Designing an antibody against a MoaD/ThiS family protein

The target is a MoaD/ThiS family protein from a Paracoccaceae bacterium: MANVYLWSGVRALVDEENPLKIDGGNLEELLDNLIISYPNLKAIIQEGVSFSVDNKLVMSSTVERIKENSEVYIFQKISGG

The starting antibody Fv, numbered sequentially along each chain, is: VH: QVQLQQSDAELVKPGASVKISCKASGYTSTHHRMHWAKQKPEQGLEWIGYINPESGKTKYNEKFKGKATLTADKSSSTAYMQLNSLTSEDSAVYFCKRGGQNHWGQGTTLTVSS VL: DIQMTQSPASLSVSVGETVTITCRASENIENTLAWYQQKQGKSPQLLVYAASNLADGVPSRFSGSGSGTQYSLKINSLQSEDFGSYYCQHSDYDSWTFGGGTRLEIK

A model of the two together, with the target as the first chain:
Amino acid sequence: MANVYLWSGVRALVDEENPLKIDGGNLEELLDNLIISYPNLKAIIQEGVSFSVDNKLVMSSTVERIKENSEVYIFQKISGG
Amino acid sequence: QVQLQQSDAELVKPGASVKISCKASGYTSTHHRMHWAKQKPEQGLEWIGYINPESGKTKYNEKFKGKATLTADKSSSTAYMQLNSLTSEDSAVYFCKRGGQNHWGQGTTLTVSS
Amino acid sequence: DIQMTQSPASLSVSVGETVTITCRASENIENTLAWYQQKQGKSPQLLVYAASNLADGVPSRFSGSGSGTQYSLKINSLQSEDFGSYYCQHSDYDSWTFGGGTRLEIK
């Protein structure tokens, strides 16, 4: 499982402690499983968020490999973009 | 999809204890909080507390400390709430709800009668 | 602890009318407020999360609004299936607080 960290603005929607434990072999699978576990994140994720995986900023999610205990940060995009 | 199945209605005598179960199925995980709430007839909802089944961490509404004990069995994806020293004030419907999900259990009716 | 004051406690209205239910928090809760519908004998059902987002499958005649300490649920053009009880709820990551509820009855 990966360790998924969310910003404070959405923590109430997930009702869990950081990090969240989410399965996925790549970022696309991870995000799908995240929405399955926390449906109220769907709209925010679909509107767009930024990612970092193991301290690397990720711009395209479908090919980024997720390892056991990878540190995945999901953060709000800055207004306008 | 998550489904929460609660145990059947209970009729018990004052002073007894009861243990209500909430079994999760679907995309459930032992990592997600399970919340419990009480609703007396024609009254509102009261939050009792939660358990994190993975860590065993619990949090209780102060009003229910000593009354309710929350436990979980990760291997069966089942959360439990034990209610002690029952009185007629404990007669209510009790709901479980998984944290972060939009579904509640169907409720368990507890009737405490002398 | 944060207190949630919900009003009115009950309403008698007719199909087709518009209803507004309010919830006031004792302090700024930064939109961490949900609305639930509960029909008699059933479990609560989520209508609105984060003050203004409709849950999946909820009809567009429902809307949530507000900020800070004051929040509202509006139901436009009431349908017969909308009668029941409504609750606001605040979650601060570690505990929940429910409003006292609003019973919506047919006139």

Every structure here, and every gain, loss or tie in binding, is a computational estimate rather than a measurement.

With VH Y27E + VL N53Y, predicted binding gets better. VL N53, in CDR-L2, has no steady contact, whereas tyrosine lies against A43, I44 and E47 on a target helix and hydrogen-bonds to E47. In CDR-H1, VH E27 gives up the old tyrosine's contact with target I36. The new helix contact is the likelier source of the gain, though neither replacement is tested alone. This variant becomes the working design.

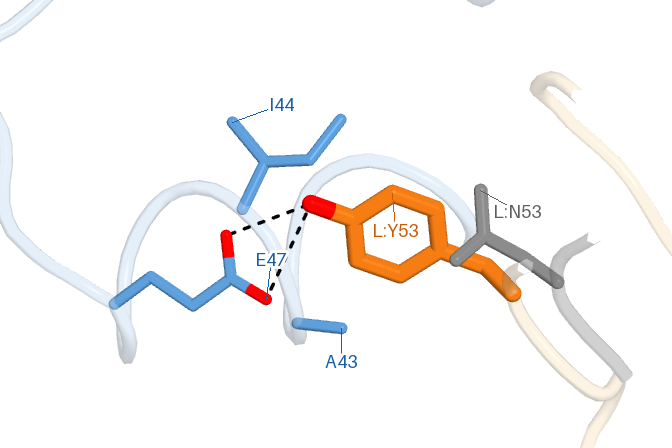
VL N53Y beside target A43, I44 and E47, with the old side chain gray, the new one orange and target residues blue. Here and below, any dashes link polar atoms that lie close in one sampled model; the discussion ignores those that don't recur across predictions.

The modelled grip of VH G100S + VL Y49M + VL Y93W loosens. In CDR-H3, serine settles against target V14 and Y38, which glycine only grazes. At framework position VL 49, methionine still touches target L13 and N40 but loses the hydrogen bond to the N40 backbone. In CDR-L3, tryptophan keeps contact with target R11 but drops tyrosine's hydrogen bonds to R11 and the backbone of E16 and E17. The lost bonds may outweigh the added packing.

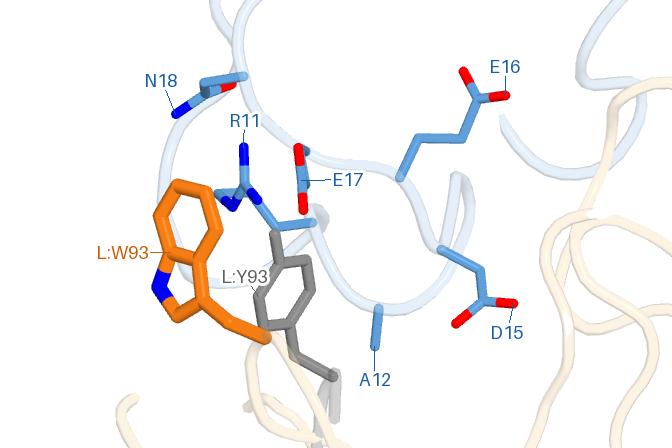
VL Y93W with target R11, E16 and E17.

For VH H32W + VH R33N + VL S91F, the computed verdict is strongly destabilizing. No reliable bound arrangement emerges, so only the old contacts offer clues. VH H32 rests on target S37 and Y38, VH R33 forms a salt bridge with target D15, and VL S91 in CDR-L3 skims target A12. Removing the charge and inserting two bulky rings could each contribute.

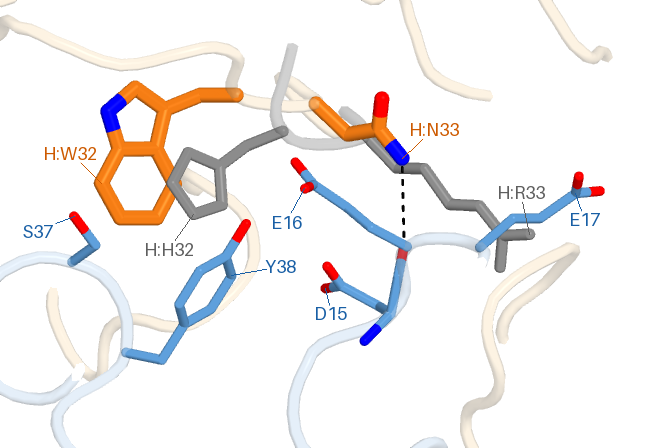
VH H32W + VH R33N with target D15, E16, E17, S37 and Y38.

When it comes to VL T32S, in CDR-L1, predicted binding gets worse. Both side chains only brush target A12, so the local contacts do not explain the result. Elsewhere, hydrogen bonds from VH H32 to target E16 and from VL Y93 to target R11 disappear.

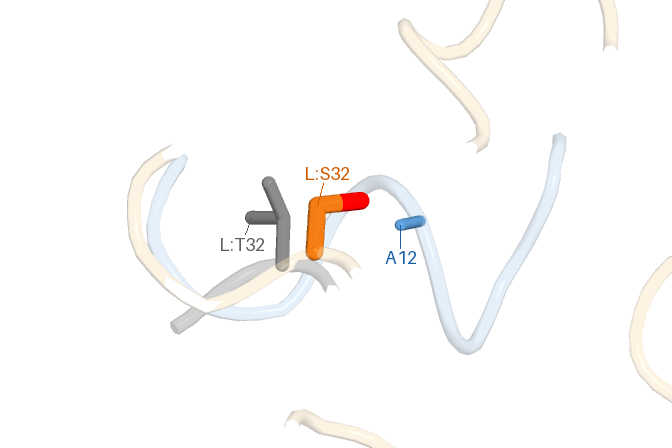
VL T32S with target A12.

The predicted grip of VH H32Q + VL T32S neither tightens nor loosens appreciably. Glutamine keeps histidine's contact with target Y38 and trades those with E16 and S37 for a hydrogen bond to the V14 backbone. Serine lightly touches target G9 and A12. VH R33 gains a backbone hydrogen bond with target D15, while VH Q101 loses its bond to target S37. Gains and losses seem to cancel, and the working design is unchanged.

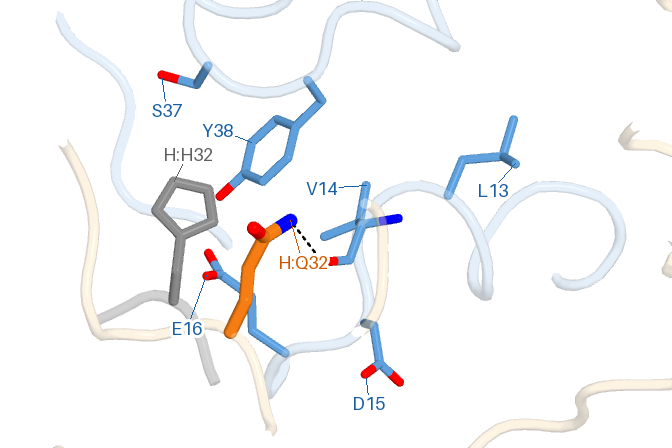
VH H32Q with target V14, E16, S37 and Y38.

VH H32Q + VH S55D + VL D94N is computed to destabilize binding. This time glutamine bonds to the backbone of target S37. Neither VH 55 in CDR-H2 nor VL 94 in CDR-L3 has a steady contact before or after, but the salt bridge from VH K57 to target E17 is lost. An aspartate so near that lysine may compete for it or repel the acidic target loop.

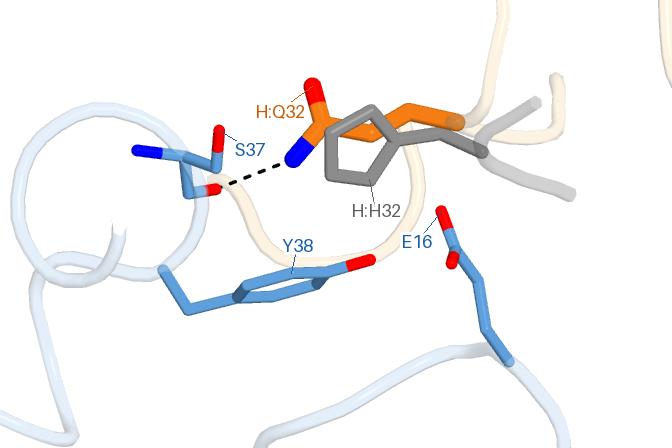
VH H32Q with target E16, S37 and Y38.

With VH T30P + VL Y49L + VL Y93D, predicted binding weakens. VH 30 in CDR-H1 stays out of contact, though proline may constrain the loop. Leucine preserves the packing on target L13 and N40 without tyrosine's hydrogen bond, and aspartate replaces the several contacts of VL Y93 with a salt bridge to target R11. This variant cannot tell us which change is costly.

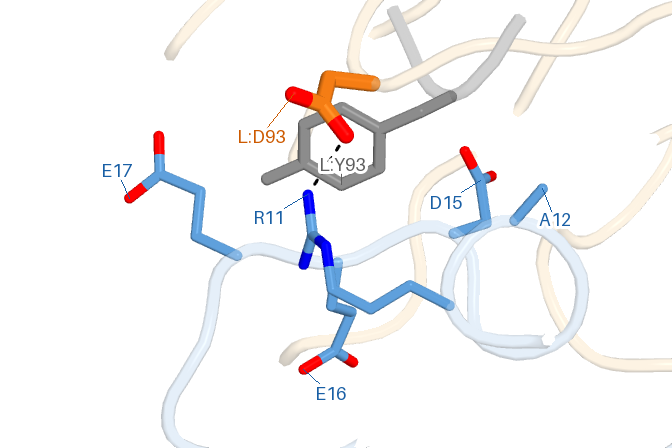
VL Y93D with target R11, E16 and E17.

The modelled grip of VH H32Q alone loosens. Glutamine bonds to the target V14 backbone but gives up histidine's contacts with E16, S37 and Y38, apparently a poor trade in this setting. Notice that VH H32Q and VL T32S each hurt separately yet come out about even together: their effects do not simply add.

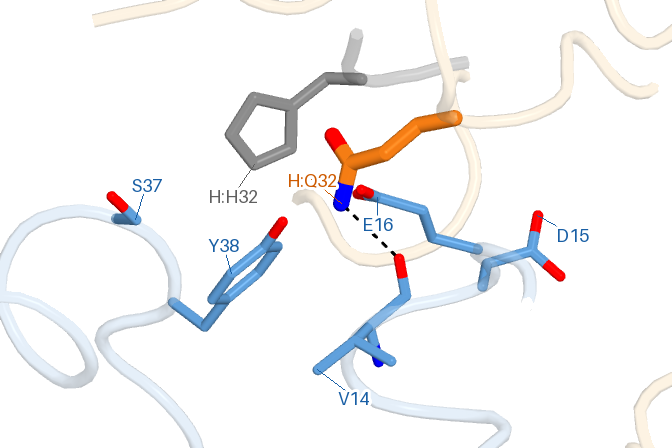
VH H32Q with target V14, E16, S37 and Y38.

For VH Q101V + VL Y53F + VL Y93L, the predicted effect is destabilizing. Valine in CDR-H3 loses glutamine's hydrogen bond to the target S37 backbone. Phenylalanine still covers target A43, I44 and E47 but has no hydroxyl to bond to E47. Leucine touches target R11, E16 and E17 without bonding to them. All three remove polar groups, which plausibly matters on such a charged surface.

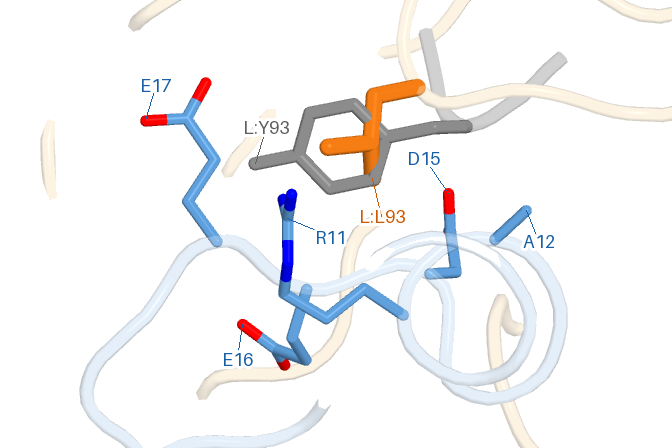
VL Y93L with target R11, E16 and E17.

As for VL Y93D alone, predicted binding stays about where it was. The salt bridge to target R11 seems to compensate for tyrosine's packing and hydrogen bonds, and the replacement is not adopted here. This suggests that the earlier loss with VH T30P + VL Y49L + VL Y93D involves at least one of the other two changes.

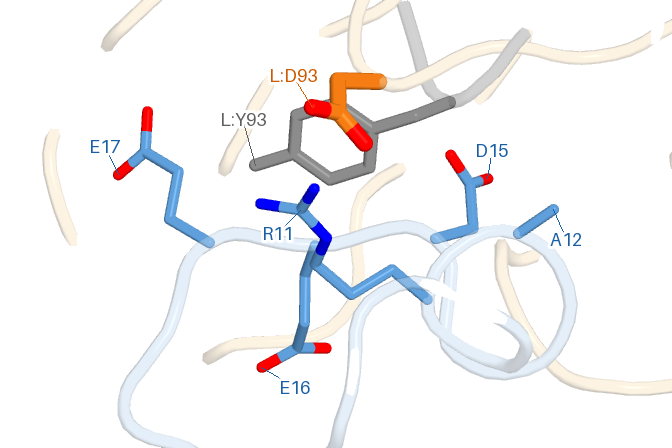
VL Y93D with target R11, E16 and E17.

The computed grip of VH T28I + VH Q101M loosens. VH 28 in CDR-H1 makes no steady contact as either residue. Methionine reaches target P39 but forfeits the hydrogen bond to the S37 backbone. Both variants with a nonpolar VH 101 fare worse, hinting that the amide is useful, although both carry other replacements.

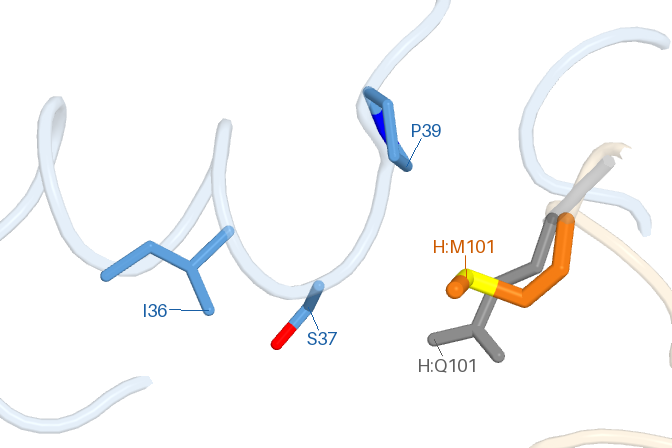
VH Q101M with target S37 and P39.

VL Y93H is predicted to be roughly neutral for binding and is not kept. Histidine retains only the packing against target R11. Tyrosine's hydrogen bonds therefore look dispensable, which cautions against blaming their loss for the results of the tryptophan and leucine variants.

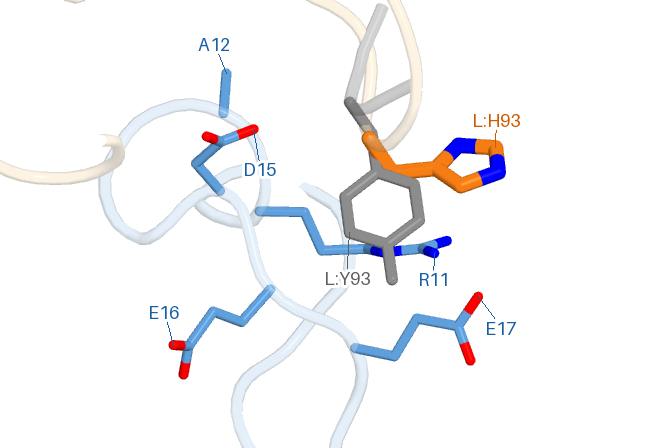
VL Y93H with target R11, E16 and E17.

With VH R33Y + VH H35V, predicted binding gets far worse, and no trustworthy complex is obtained. Both original CDR-H1 residues hold target D15, arginine by a salt bridge and histidine by a hydrogen bond. Tyrosine lacks the charge, and valine has no polar side chain. Both variants that remove VH R33 lose a dependable pose, suggesting that D15 is an anchor, though neither isolates the arginine.

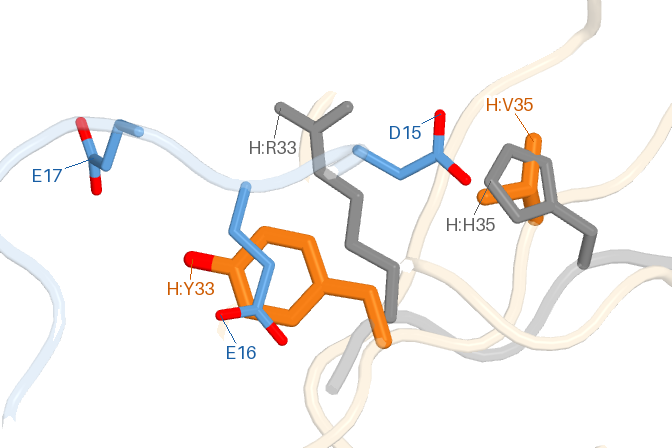
VH R33Y + VH H35V with target D15, E16 and E17.

The modelled grip of VH H32Q + VL T32S + VL Y49M tightens, and the antibody shifts on the target. Glutamine bonds to the target V14 backbone, serine packs against target G9, and methionine keeps target L13 and N40 while losing tyrosine's hydrogen bond. New backbone hydrogen bonds link VH G100 to target A12 and N40, and VH R33 to target D15, although VH K57 lets go of target E17 and VH Q101 of target S37. The first two replacements together were neutral, so methionine tips the balance in this combination, perhaps because its flexibility lets the chains resettle. All three enter the working design.

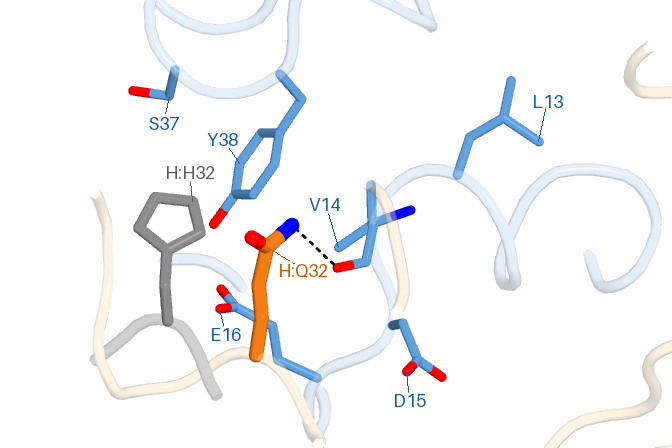
VH H32Q with target V14, E16, S37 and Y38.

On this working design, VL Y93D is computed to stabilize binding. In the shifted pose, tyrosine merely leans on target R11, so aspartate probably has less to give up when it forms its salt bridge there. VH K57 also regains its salt bridge to target E17. The replacement is kept, and it shows why a neutral change can be worth retesting after the pose moves.

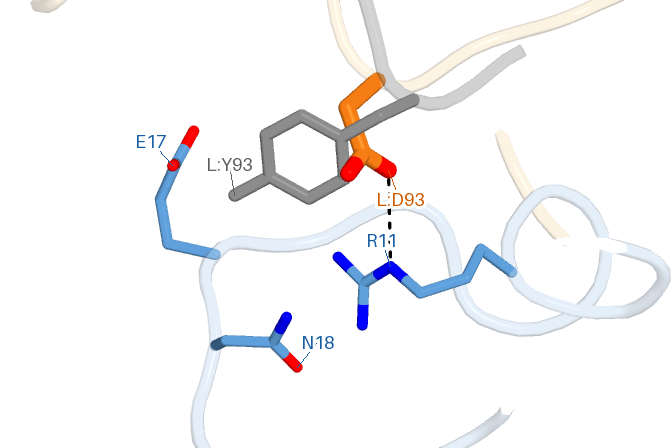
VL Y93D with target R11, E17 and N18.

When it comes to VH H31Y + VH Q32L + VH Y50M, predicted binding gets far worse. Tyrosine at VH 31 only grazes target E16, where histidine packed. Leucine cannot make glutamine's hydrogen bond to the target V14 backbone, and methionine in CDR-H2 loses a faint contact with target E17. The backbone bond between VH R33 and target D15 also goes, suggesting that CDR-H1 no longer seats properly.

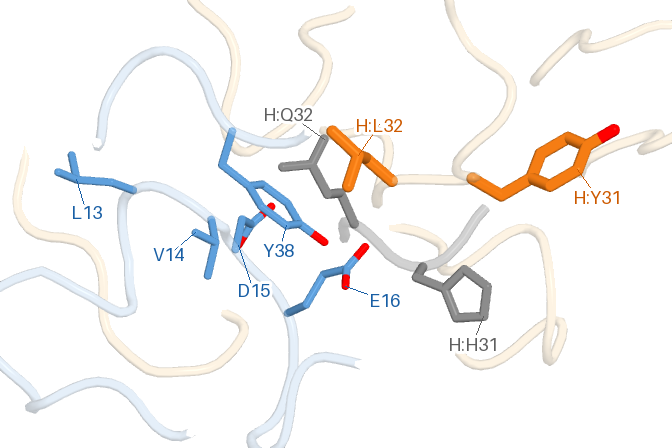
VH H31Y + VH Q32L with target V14, D15 and E16.

The best design overall carries VH Y27E + VH H32Q + VL T32S + VL Y49M + VL N53Y + VL Y93D. It has a confidently modelled interface and is predicted to bind far better than the starting antibody.

Its sequence is: VH: QVQLQQSDAELVKPGASVKISCKASGETSTHQRMHWAKQKPEQGLEWIGYINPESGKTKYNEKFKGKATLTADKSSSTAYMQLNSLTSEDSAVYFCKRGGQNHWGQGTTLTVSS VL: DIQMTQSPASLSVSVGETVTITCRASENIENSLAWYQQKQGKSPQLLVMAASYLADGVPSRFSGSGSGTQYSLKINSLQSEDFGSYYCQHSDDDSWTFGGGTRLEIK

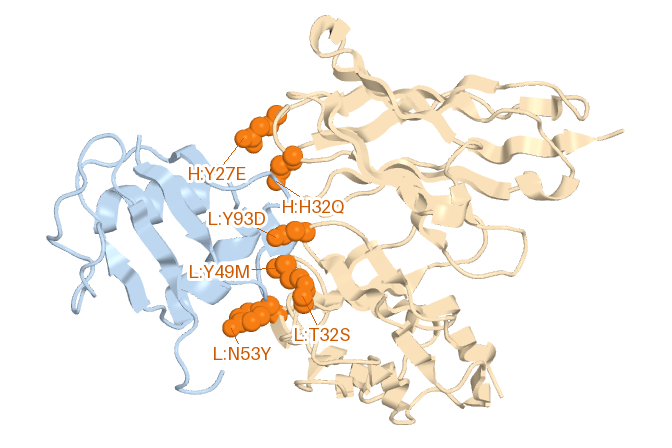
The whole final complex, with the target pale blue, the antibody pale orange and side chains that differ from the start as orange spheres.

For this target, the predictions favor complementary charges and hydrogen bond donors. The acidic target loop from D15 to E17 is best met by arginine at VH 33, lysine at VH 57 and histidines at VH 31 and VH 35, while target R11 suits aspartate at VL 93. The target helix bearing A43, I44 and E47 takes a tyrosine at VL 53, which supplies both a ring and a hydroxyl.

Between these sites, the predictions favor glutamine at VH 32 to reach the target V14 backbone, a small serine at VL 32 against target G9, and flexible methionine at VL 49 over target L13 and N40, adopted as a set. VH G100 and VH N102 complete the hydrogen bonding around target A12 and N40, and VL E30 bonds to target S8. The changes to avoid, judging from variants with several replacements, are removing the partners of target D15, putting large or nonpolar side chains at VH 32, and trading hydrogen bonds at VH 101 or VL 53 for hydrophobic side chains.